# Mutating a nanobody against a RelE/ParE family toxin

The target is a type II toxin-antitoxin system RelE/ParE family toxin from Spirosomataceae.

Target sequence: MNQAKEVYWSALAKDTYADLLKYLLDNYPSEIAINLDEKVKNLINSLQYFDQLCPPSKVVKNYHKCVINKHNSLIYRINNNHIEIVAFIDNRSDFAY

Starting nanobody, numbered sequentially along the chain: EVQLLESGGGLVQPGGSLRLSCAASGRTNSIYLMAWFRQAPGKERELVSEIYRSGSTNYADSVKGRFTISRDNSKNTLYLQMNSLKPEDTAVYYCNAIDREDNDINIYWGQGTLVTVSS

A model of the two together, with the target as the first chain:
């Protein structure tokens, strides 16, 4: 049986996620931010068991991009036996990954 | 860190009343918003009511006029007074809190309390 990999968040991931939640809370009903947070937690839980769940980058080795919704994606990488959450990006951004 | 503990759920007849409580403990001074959500079997979780630090409130249309959210700041406790209960109100009710301090935003959930409205 697959064992769950440990997950940690880079400083950039923490900052970009906080910025996203702040933006949503400032501009939309609280449900929007709350529902996004639940989707993100469920996605990260899945990644702990299925680290190839999302398409890999052709540019940066071991980077993967998970589309969360129309506007946002989660970038992660696999380091040895753990998952590193790298950043949350706007789907139209030119984030180098 | 914030911990949330719900209480007050139970079995009640249609037309009855219940009062739910949610005790918040830990670092509660940054709490921006507290809310009640509910989830009925086979359905998605939905917002019931919320109260901001400012005192502003919102209610789902299905509960307006029957439910009242309030907060006791001296006890760090959130309440939901539920009157004129209907079978459709049967669900697990969850307390939710959002804290907001500097660039940190955290979202917390309680474990839920079951409300059953049945004859």
């Amino acid at each position: 049986m697959n064992q769950a990999k440990e997950v940690y968040w880079s400083a950039l991931a923490k900052d970009t996620y906080a910025d996203l939640l702040k933006y949503l809370l400032d501009n939309y009903p609280s449900e929007i931010a709350i529902n996004l947070d639940e989707k993100v937690k469920n996605l990260i839980n899945s990644l702990q068991y299925f680290d190839q769940l999302c398409p890999p980058s052709k540019v940066v080795k071991n980077y993967h991009k998970c589309v969360i919704n129309k506007h946002n994606s989660l970038i992660y990488r696999i380091n040895n036996n753990h998952i590193e959450i790298v950043a949350f990006i706007d789907n139209r951004s030119d984030f180098a990954y | 860190e914030v911990q949330l503990l719900e209480s007050g759920g139970g079995l009640v007849q249609p037309g009855g009343s219940l009062r739910l409580s949610c005790a918040a403990s830990g670092r509660t001074n940054s709490i921006y918003l507290m809310a009640w959500f509910r989830q009925a079997p086979g359905k998605e979780r939905e917002l019931v009511s919320e109260i901001y630090r400012s005192g502003s409130t919102n209610y789902a249309d299905s509960v307006k006029g029957r439910f009242t959210i309030s907060r006791d700041n001296s006890k760090n406790t959130l309440y939901l007074q539920m009157n004129s209960l209907k079978p459709e109100d049967t669900a697990v009710y969850y307390c939710n809190a959002i804290d907001r301090e500097d660039n940190d935003i955290n979202i917390y959930w309680g474990q839920g309390t079951l409300v059953t409205v049945s004859s």

Every structure and outcome here is a computed prediction, with nothing measured in a lab.

## 1. R100K

The starting design is our first reference. Its R100, in CDR3, forms a salt bridge with the target's D26. What do you predict R100K does to target engagement?

Result: Probably weaker engagement. The mutant has no reliable predicted placement. Lysine keeps the positive charge, so charge alone does not seem to be what this position needs.

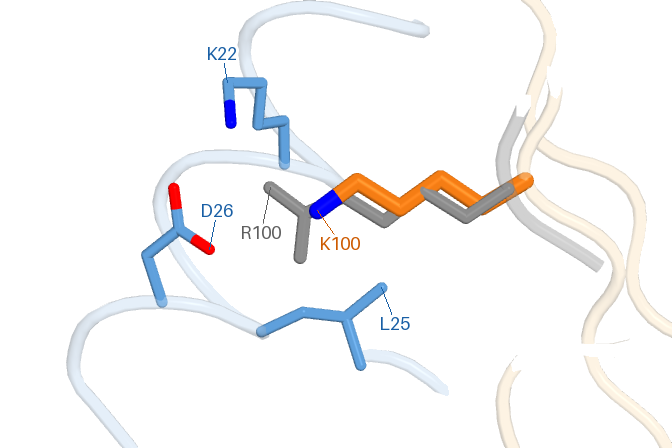
R100K near target K22, L25 and D26, with the old side chain gray, the new one orange and target residues blue. Only one of the repeated predictions is pictured each time, with dashes for its possible hydrogen bonds; the text counts only contacts that most of the models share.

## 2. I98L

The binder's I98, in CDR3, rests against target L25 and I34. For binding, is I98L an upgrade or a downgrade?

Result: A predicted downgrade, with no dependable bound structure. Leucine is equally large and similarly greasy but branches farther from the backbone, suggesting that this patch is sensitive to shape.

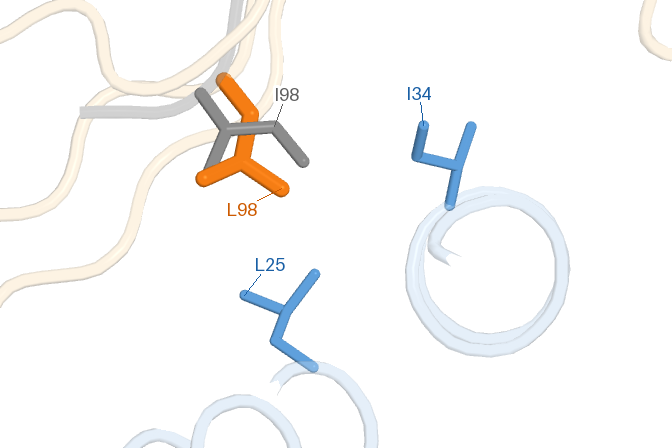
I98L beside target L25 and I34.

## 3. I105L

Farther along CDR3, I105 lies against the target's helical L21, K22 and L25. Would swapping the reference for I105L improve our hit?

Result: No, a predicted setback. How this mutant would bind is uncertain. Moving the branch may spoil the fit against the helix.

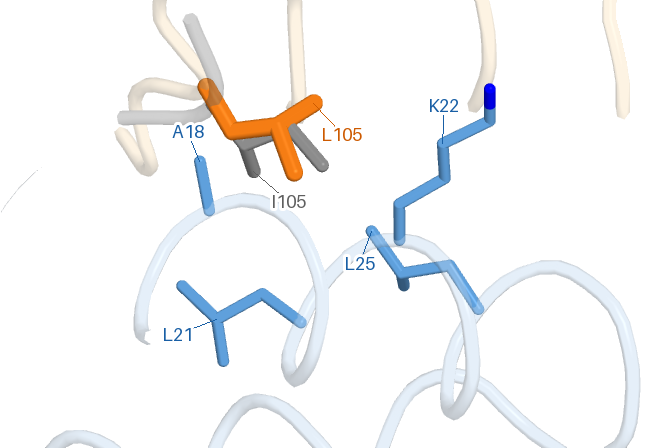
I105L with target A18, L21, K22 and L25.

## 4. Y32F and I98L

In CDR1, Y32 only grazes target L25, while the binder's I98 contacts target L25 and I34. Is Y32F combined with I98L deleterious to binding?

Result: Yes, it is predicted to be deleterious, and no clear complex emerges. I98L already loses alone, so we cannot tell what removing the tyrosine hydroxyl contributes.

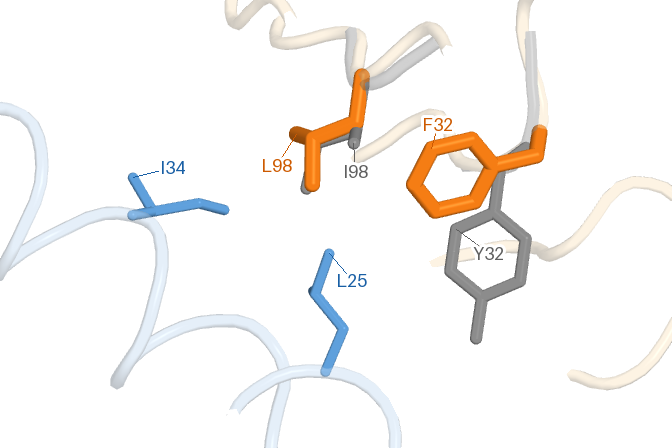
I98L and Y32F, with target L25 and I34.

## 5. L33E

The binder's L33, in CDR1, brushes the target's S30. If the reference acquires L33E, which way would binding move?

Result: Downward, most likely. The predicted placement is unreliable. Glutamate may be costly to shield from water here, and the nearby target surface is already rich in acidic residues.

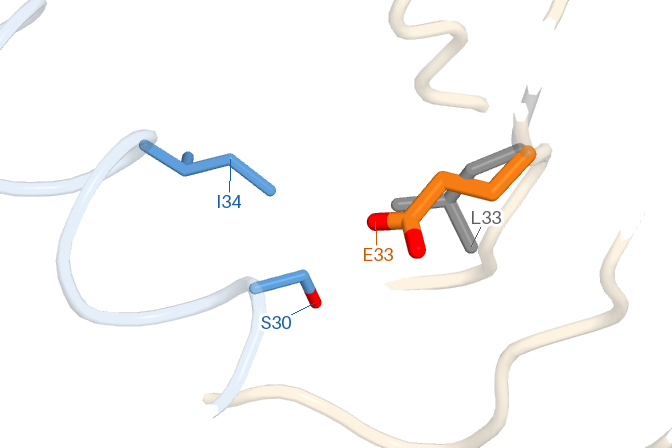
L33E overlaid on the reference's pose, with target S30 and I34.

## 6. S54D and T57I

Neither S54 nor T57, both in CDR2, consistently touches the target. What do you expect S54D with T57I to do to engagement?

Result: Probably stronger engagement, and this double mutant becomes the reference. The new residues make no lasting target contact either, so contacts do not explain the gain. Neither mutation can be credited separately.

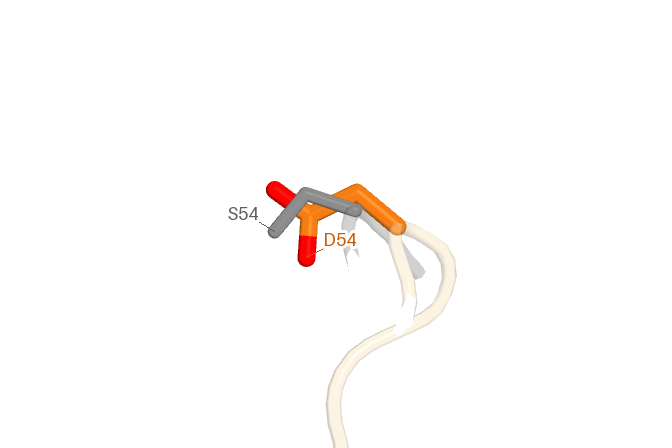
S54D, with no target residue close enough to draw.

## 7. L33I

The binder's L33 still makes only glancing contact with target S30. Is L33I an upgrade or a downgrade?

Result: A predicted upgrade, which we carry forward. I33 now packs against target S30. The binder's E50 also gains a hydrogen bond to that serine's backbone, and its R100 settles against target K22. Isoleucine's branch near the backbone plausibly fills the gap and helps seat the neighboring loops.

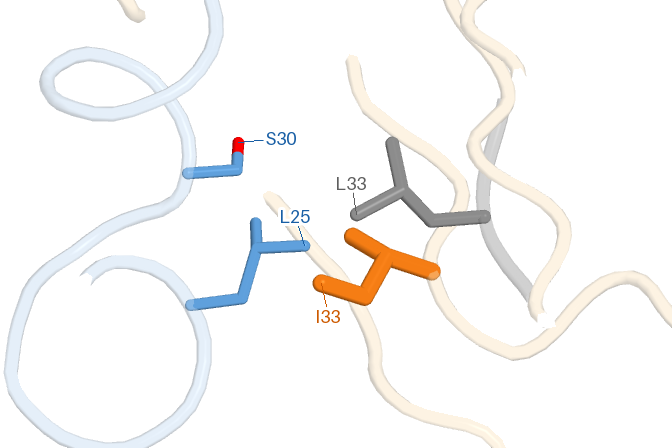
L33I beside target L25 and S30.

## 8. Y32I

In this reference, Y32 of CDR1 leans on target L25. Would switching to Y32I improve our hit?

Result: No, the prediction is a setback. I32 scarcely reaches target L25, and a new hydrogen bond from the binder's D102 backbone to target K22 does not compensate. The aromatic ring probably supplies reach that isoleucine lacks.

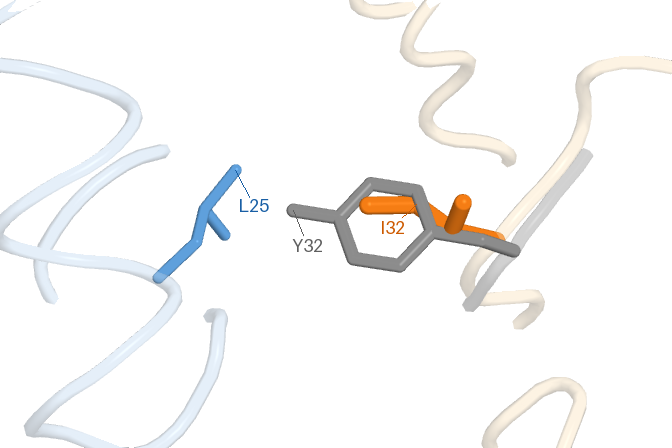
Y32I beside target L25.

## 9. I105L

The binder's I105 still contacts target L21, K22 and L25, but the reference now carries S54D, T57I and L33I. Is I105L deleterious in this background?

Result: Yes, it is computed to be deleterious. Leucine touches the same residues, yet the binder's framework R45 loses a hydrogen bond to target N35. A small local change in shape may shift how the whole nanobody sits.

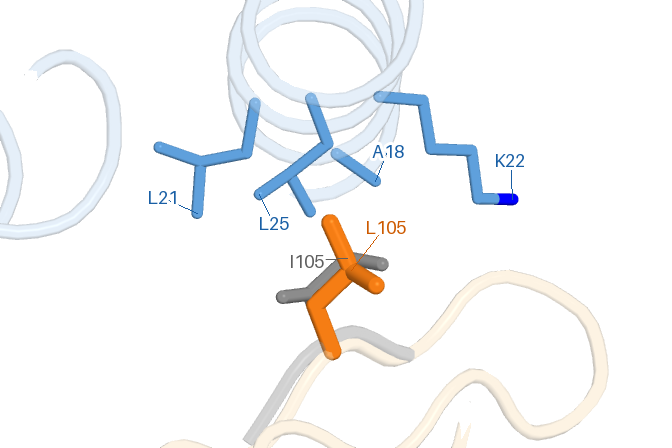
I105L in the updated background, with target A18, L21, K22 and L25.

## 10. I105V

Valine shares isoleucine's branching but is one carbon shorter. If the binder acquires I105V, where it meets target L21, K22 and L25, which way would binding move?

Result: Most likely downward. V105 keeps those partners, and the binder's D102 backbone gains a hydrogen bond to target K22. However, the binder loses I33's packing on target S30, E50's bond to that serine's backbone and N103's bond to target K22. Taken with leucine, this suggests that both length and branching matter.

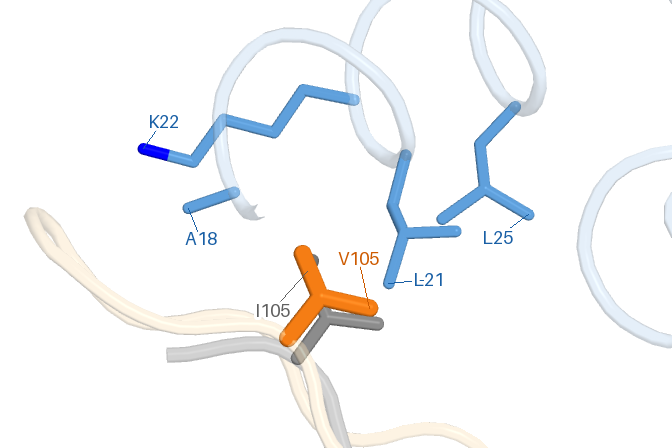
I105V with target A18, L21, K22 and L25.

## 11. I98F

Return to the binder's I98, lying against target L25 and I34. What do you predict for engagement with I98F?

Result: Probably much weaker engagement, with no trustworthy bound arrangement. The ring is hydrophobic but may be too bulky for a site that also disfavors leucine.

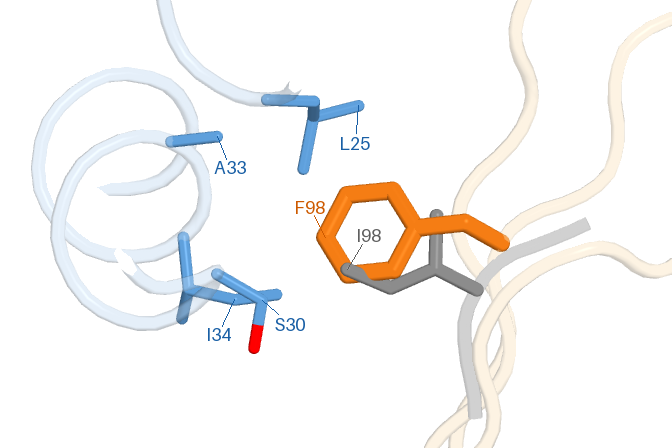
I98F among target L25, S30, A33 and I34.

## 12. I107L

In CDR3, I107 presses against target I34 and D37. Is I107L an upgrade or a downgrade for binding?

Result: A large predicted downgrade. The mutant cannot be placed with confidence. Size and hydrophobicity hardly change, so branching is the likely cause, through either packing or loop shape.

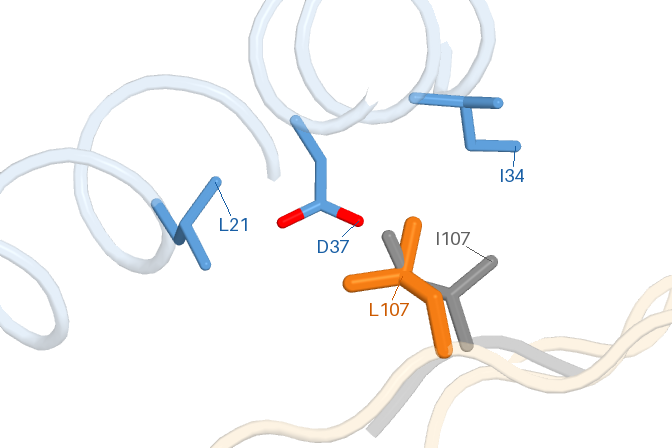
I107L with target L21, I34 and D37.

## 13. S30G

The binder's own S30, in CDR1, has no persistent contact with the target. Would adopting S30G improve our hit?

Result: No, it is predicted to be a lateral change, and the reference stays. Glycine makes no regular contact either, so the serine side chain seems to contribute little.

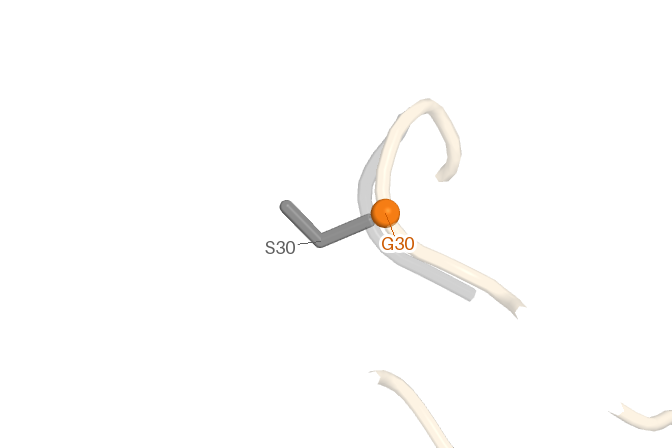
Binder S30G, with no target residue near enough to show.

## 14. R100I

The binder's R100 now packs against target K22 and forms a salt bridge with target D26. Is R100I deleterious to binding?

Result: No, it is predicted to be advantageous and becomes the reference. I100 gives up the salt bridge but still rests on target K22. Elsewhere in the binder, Y32 gains packing on target K22, I33 reaches target L25, and Y52 hydrogen-bonds to that leucine's backbone. The binder's N103 loses its bond to K22, and I105 its contact with L25.

An exposed salt bridge often adds little because water competes for both charges. A compact, neutral side chain may suit the hydrocarbon stem of target K22 better than arginine or lysine does.

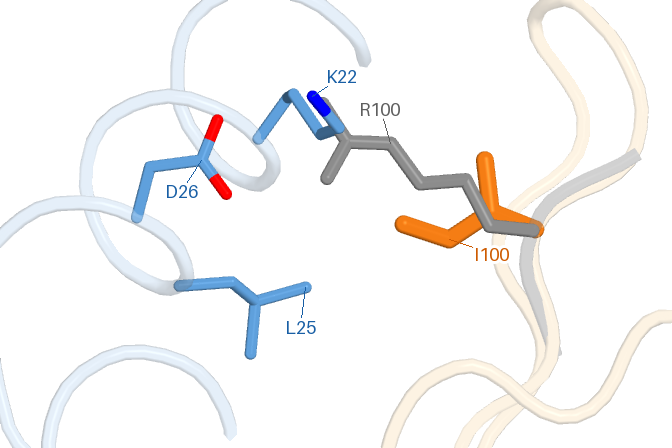
R100I with target K22, L25 and D26.

## 15. M34L and R53D

The binder's M34, in CDR1, and R53, in CDR2, both lack stable target contacts. If the reference acquires M34L and R53D, where would binding move?

Result: Probably nowhere, so we keep the reference. Neither replacement engages the target consistently, which may explain why the pair is tolerated despite a charge reversal.

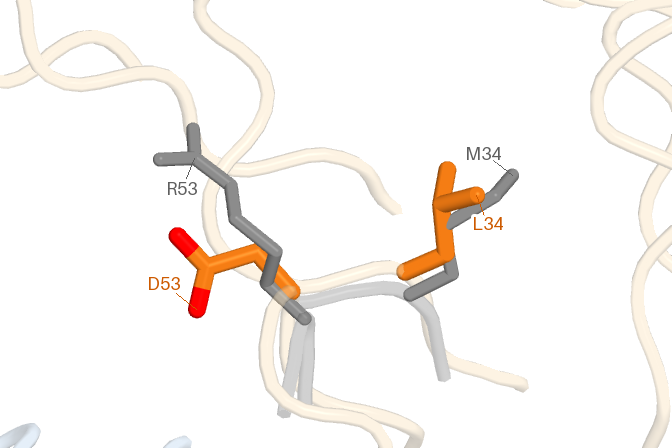
M34L and R53D, with no target residue close enough to draw.

## 16. N29G

N29, in CDR1, forms no sustained contact with the target. What do you expect N29G to do to engagement?

Result: Probably no change, and the mutation is not kept. G29 also stays clear of the target, and any added flexibility appears to matter little.

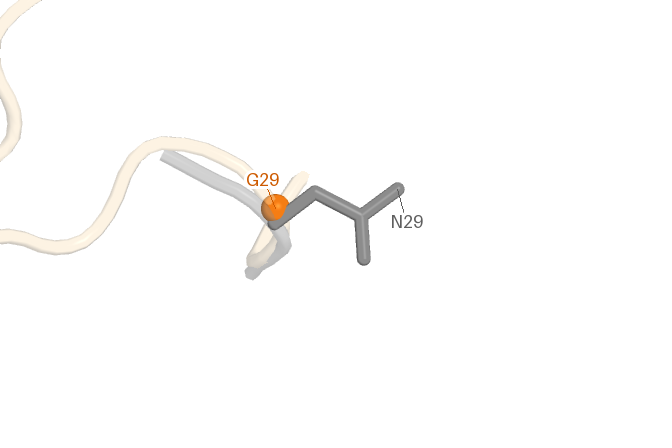
N29G, with no target residue within drawing range.

## 17. Y32R and E50A

The binder's Y32 now lies against target K22 and hydrogen-bonds to target D26. Its E50, in CDR2, contacts target P29 and hydrogen-bonds to target S30, including the backbone. Is Y32R with E50A an upgrade or a downgrade?

Result: A steep predicted downgrade, with no convincing complex. Alanine cannot make glutamate's hydrogen bonds, while arginine replaces a ring with a positive charge near target K22. Either could hurt, and this mutant does not separate them.

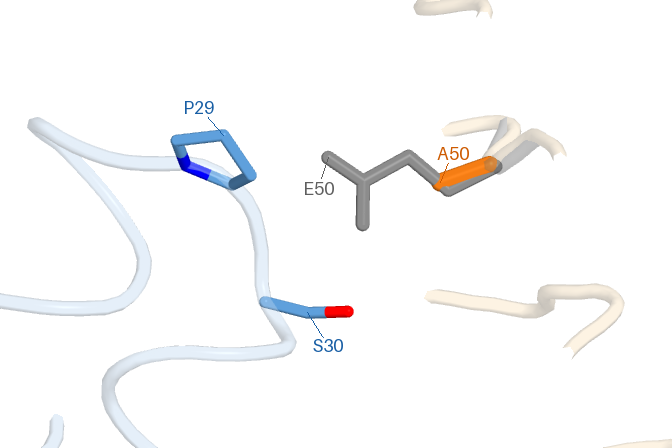
E50A superimposed on the reference's pose, with target P29 and S30.

## 18. I98N

The binder's I98 continues to cover target L25 and I34. Would swapping the reference for I98N improve our hit?

Result: No, a major predicted setback, with the binding arrangement left uncertain. Asparagine would put a polar amide against hydrophobic side chains that offer no hydrogen-bond partners. Together with leucine and phenylalanine, it suggests that this site needs both a nonpolar surface and a particular shape.

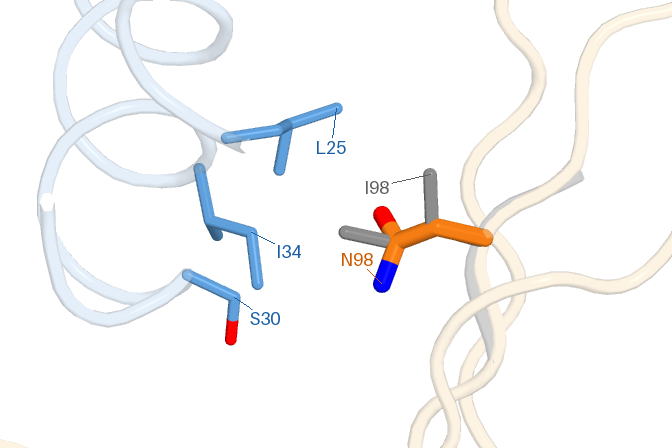
I98N overlaid on the reference's pose, with target L25, S30 and I34.

## What this target wants from a binder

The best design is mutant 14, carrying L33I, S54D, T57I and R100I. It is predicted to bind far better than the starting nanobody, and its interface is modelled with confidence.

Final sequence: EVQLLESGGGLVQPGGSLRLSCAASGRTNSIYIMAWFRQAPGKERELVSEIYRDGSINYADSVKGRFTISRDNSKNTLYLQMNSLKPEDTAVYYCNAIDIEDNDINIYWGQGTLVTVSS

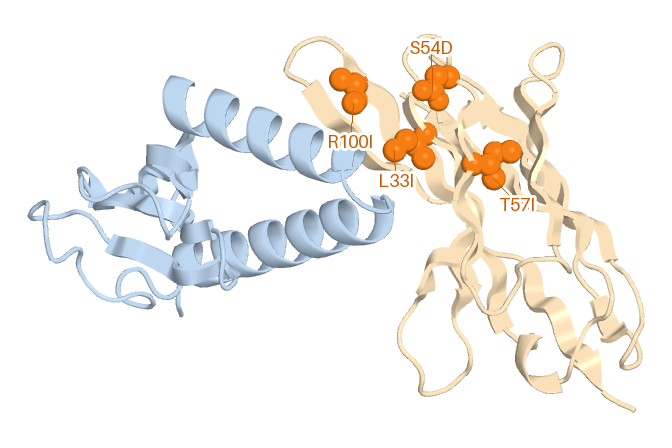
The final complex, with the target pale blue, the binder pale orange and side chains that differ from the start as orange spheres.

The predictions favor closely fitted hydrophobic side chains over the target's helical surface, and isoleucine is preferred to every alternative tried at binder positions 33, 98, 100, 105 and 107. I98 covers target L25 and I34, I105 meets target A18, L21 and K22, and I107 lies on target I34 and D37. I33 contacts target L25 and S30, while I100 rests on target K22. The framework's F37 and W109, never varied, add aromatic packing on target I34.

Polar contacts surround this patch. The predictions favor keeping the binder's Y32 beside target K22 and D26, and E50 at target S30, although E50 is never changed alone. Also present but untested are hydrogen bonds from the binder's Y52 to the backbone of target L25 and Y28, from N103 to target D15 and from the L47 backbone to target E31. The binder's R45 pairs with target N35 and E38.

The predictions disfavor leucine as a stand-in for these isoleucines, a ring or an amide at binder position 98, shortening at 105, glutamate at 33 and lysine at 100. Outside the interface, the changes tried at binder positions 29, 30, 34 and 53 make little predicted difference, while S54D and T57I are favored as a pair for reasons the contacts do not reveal.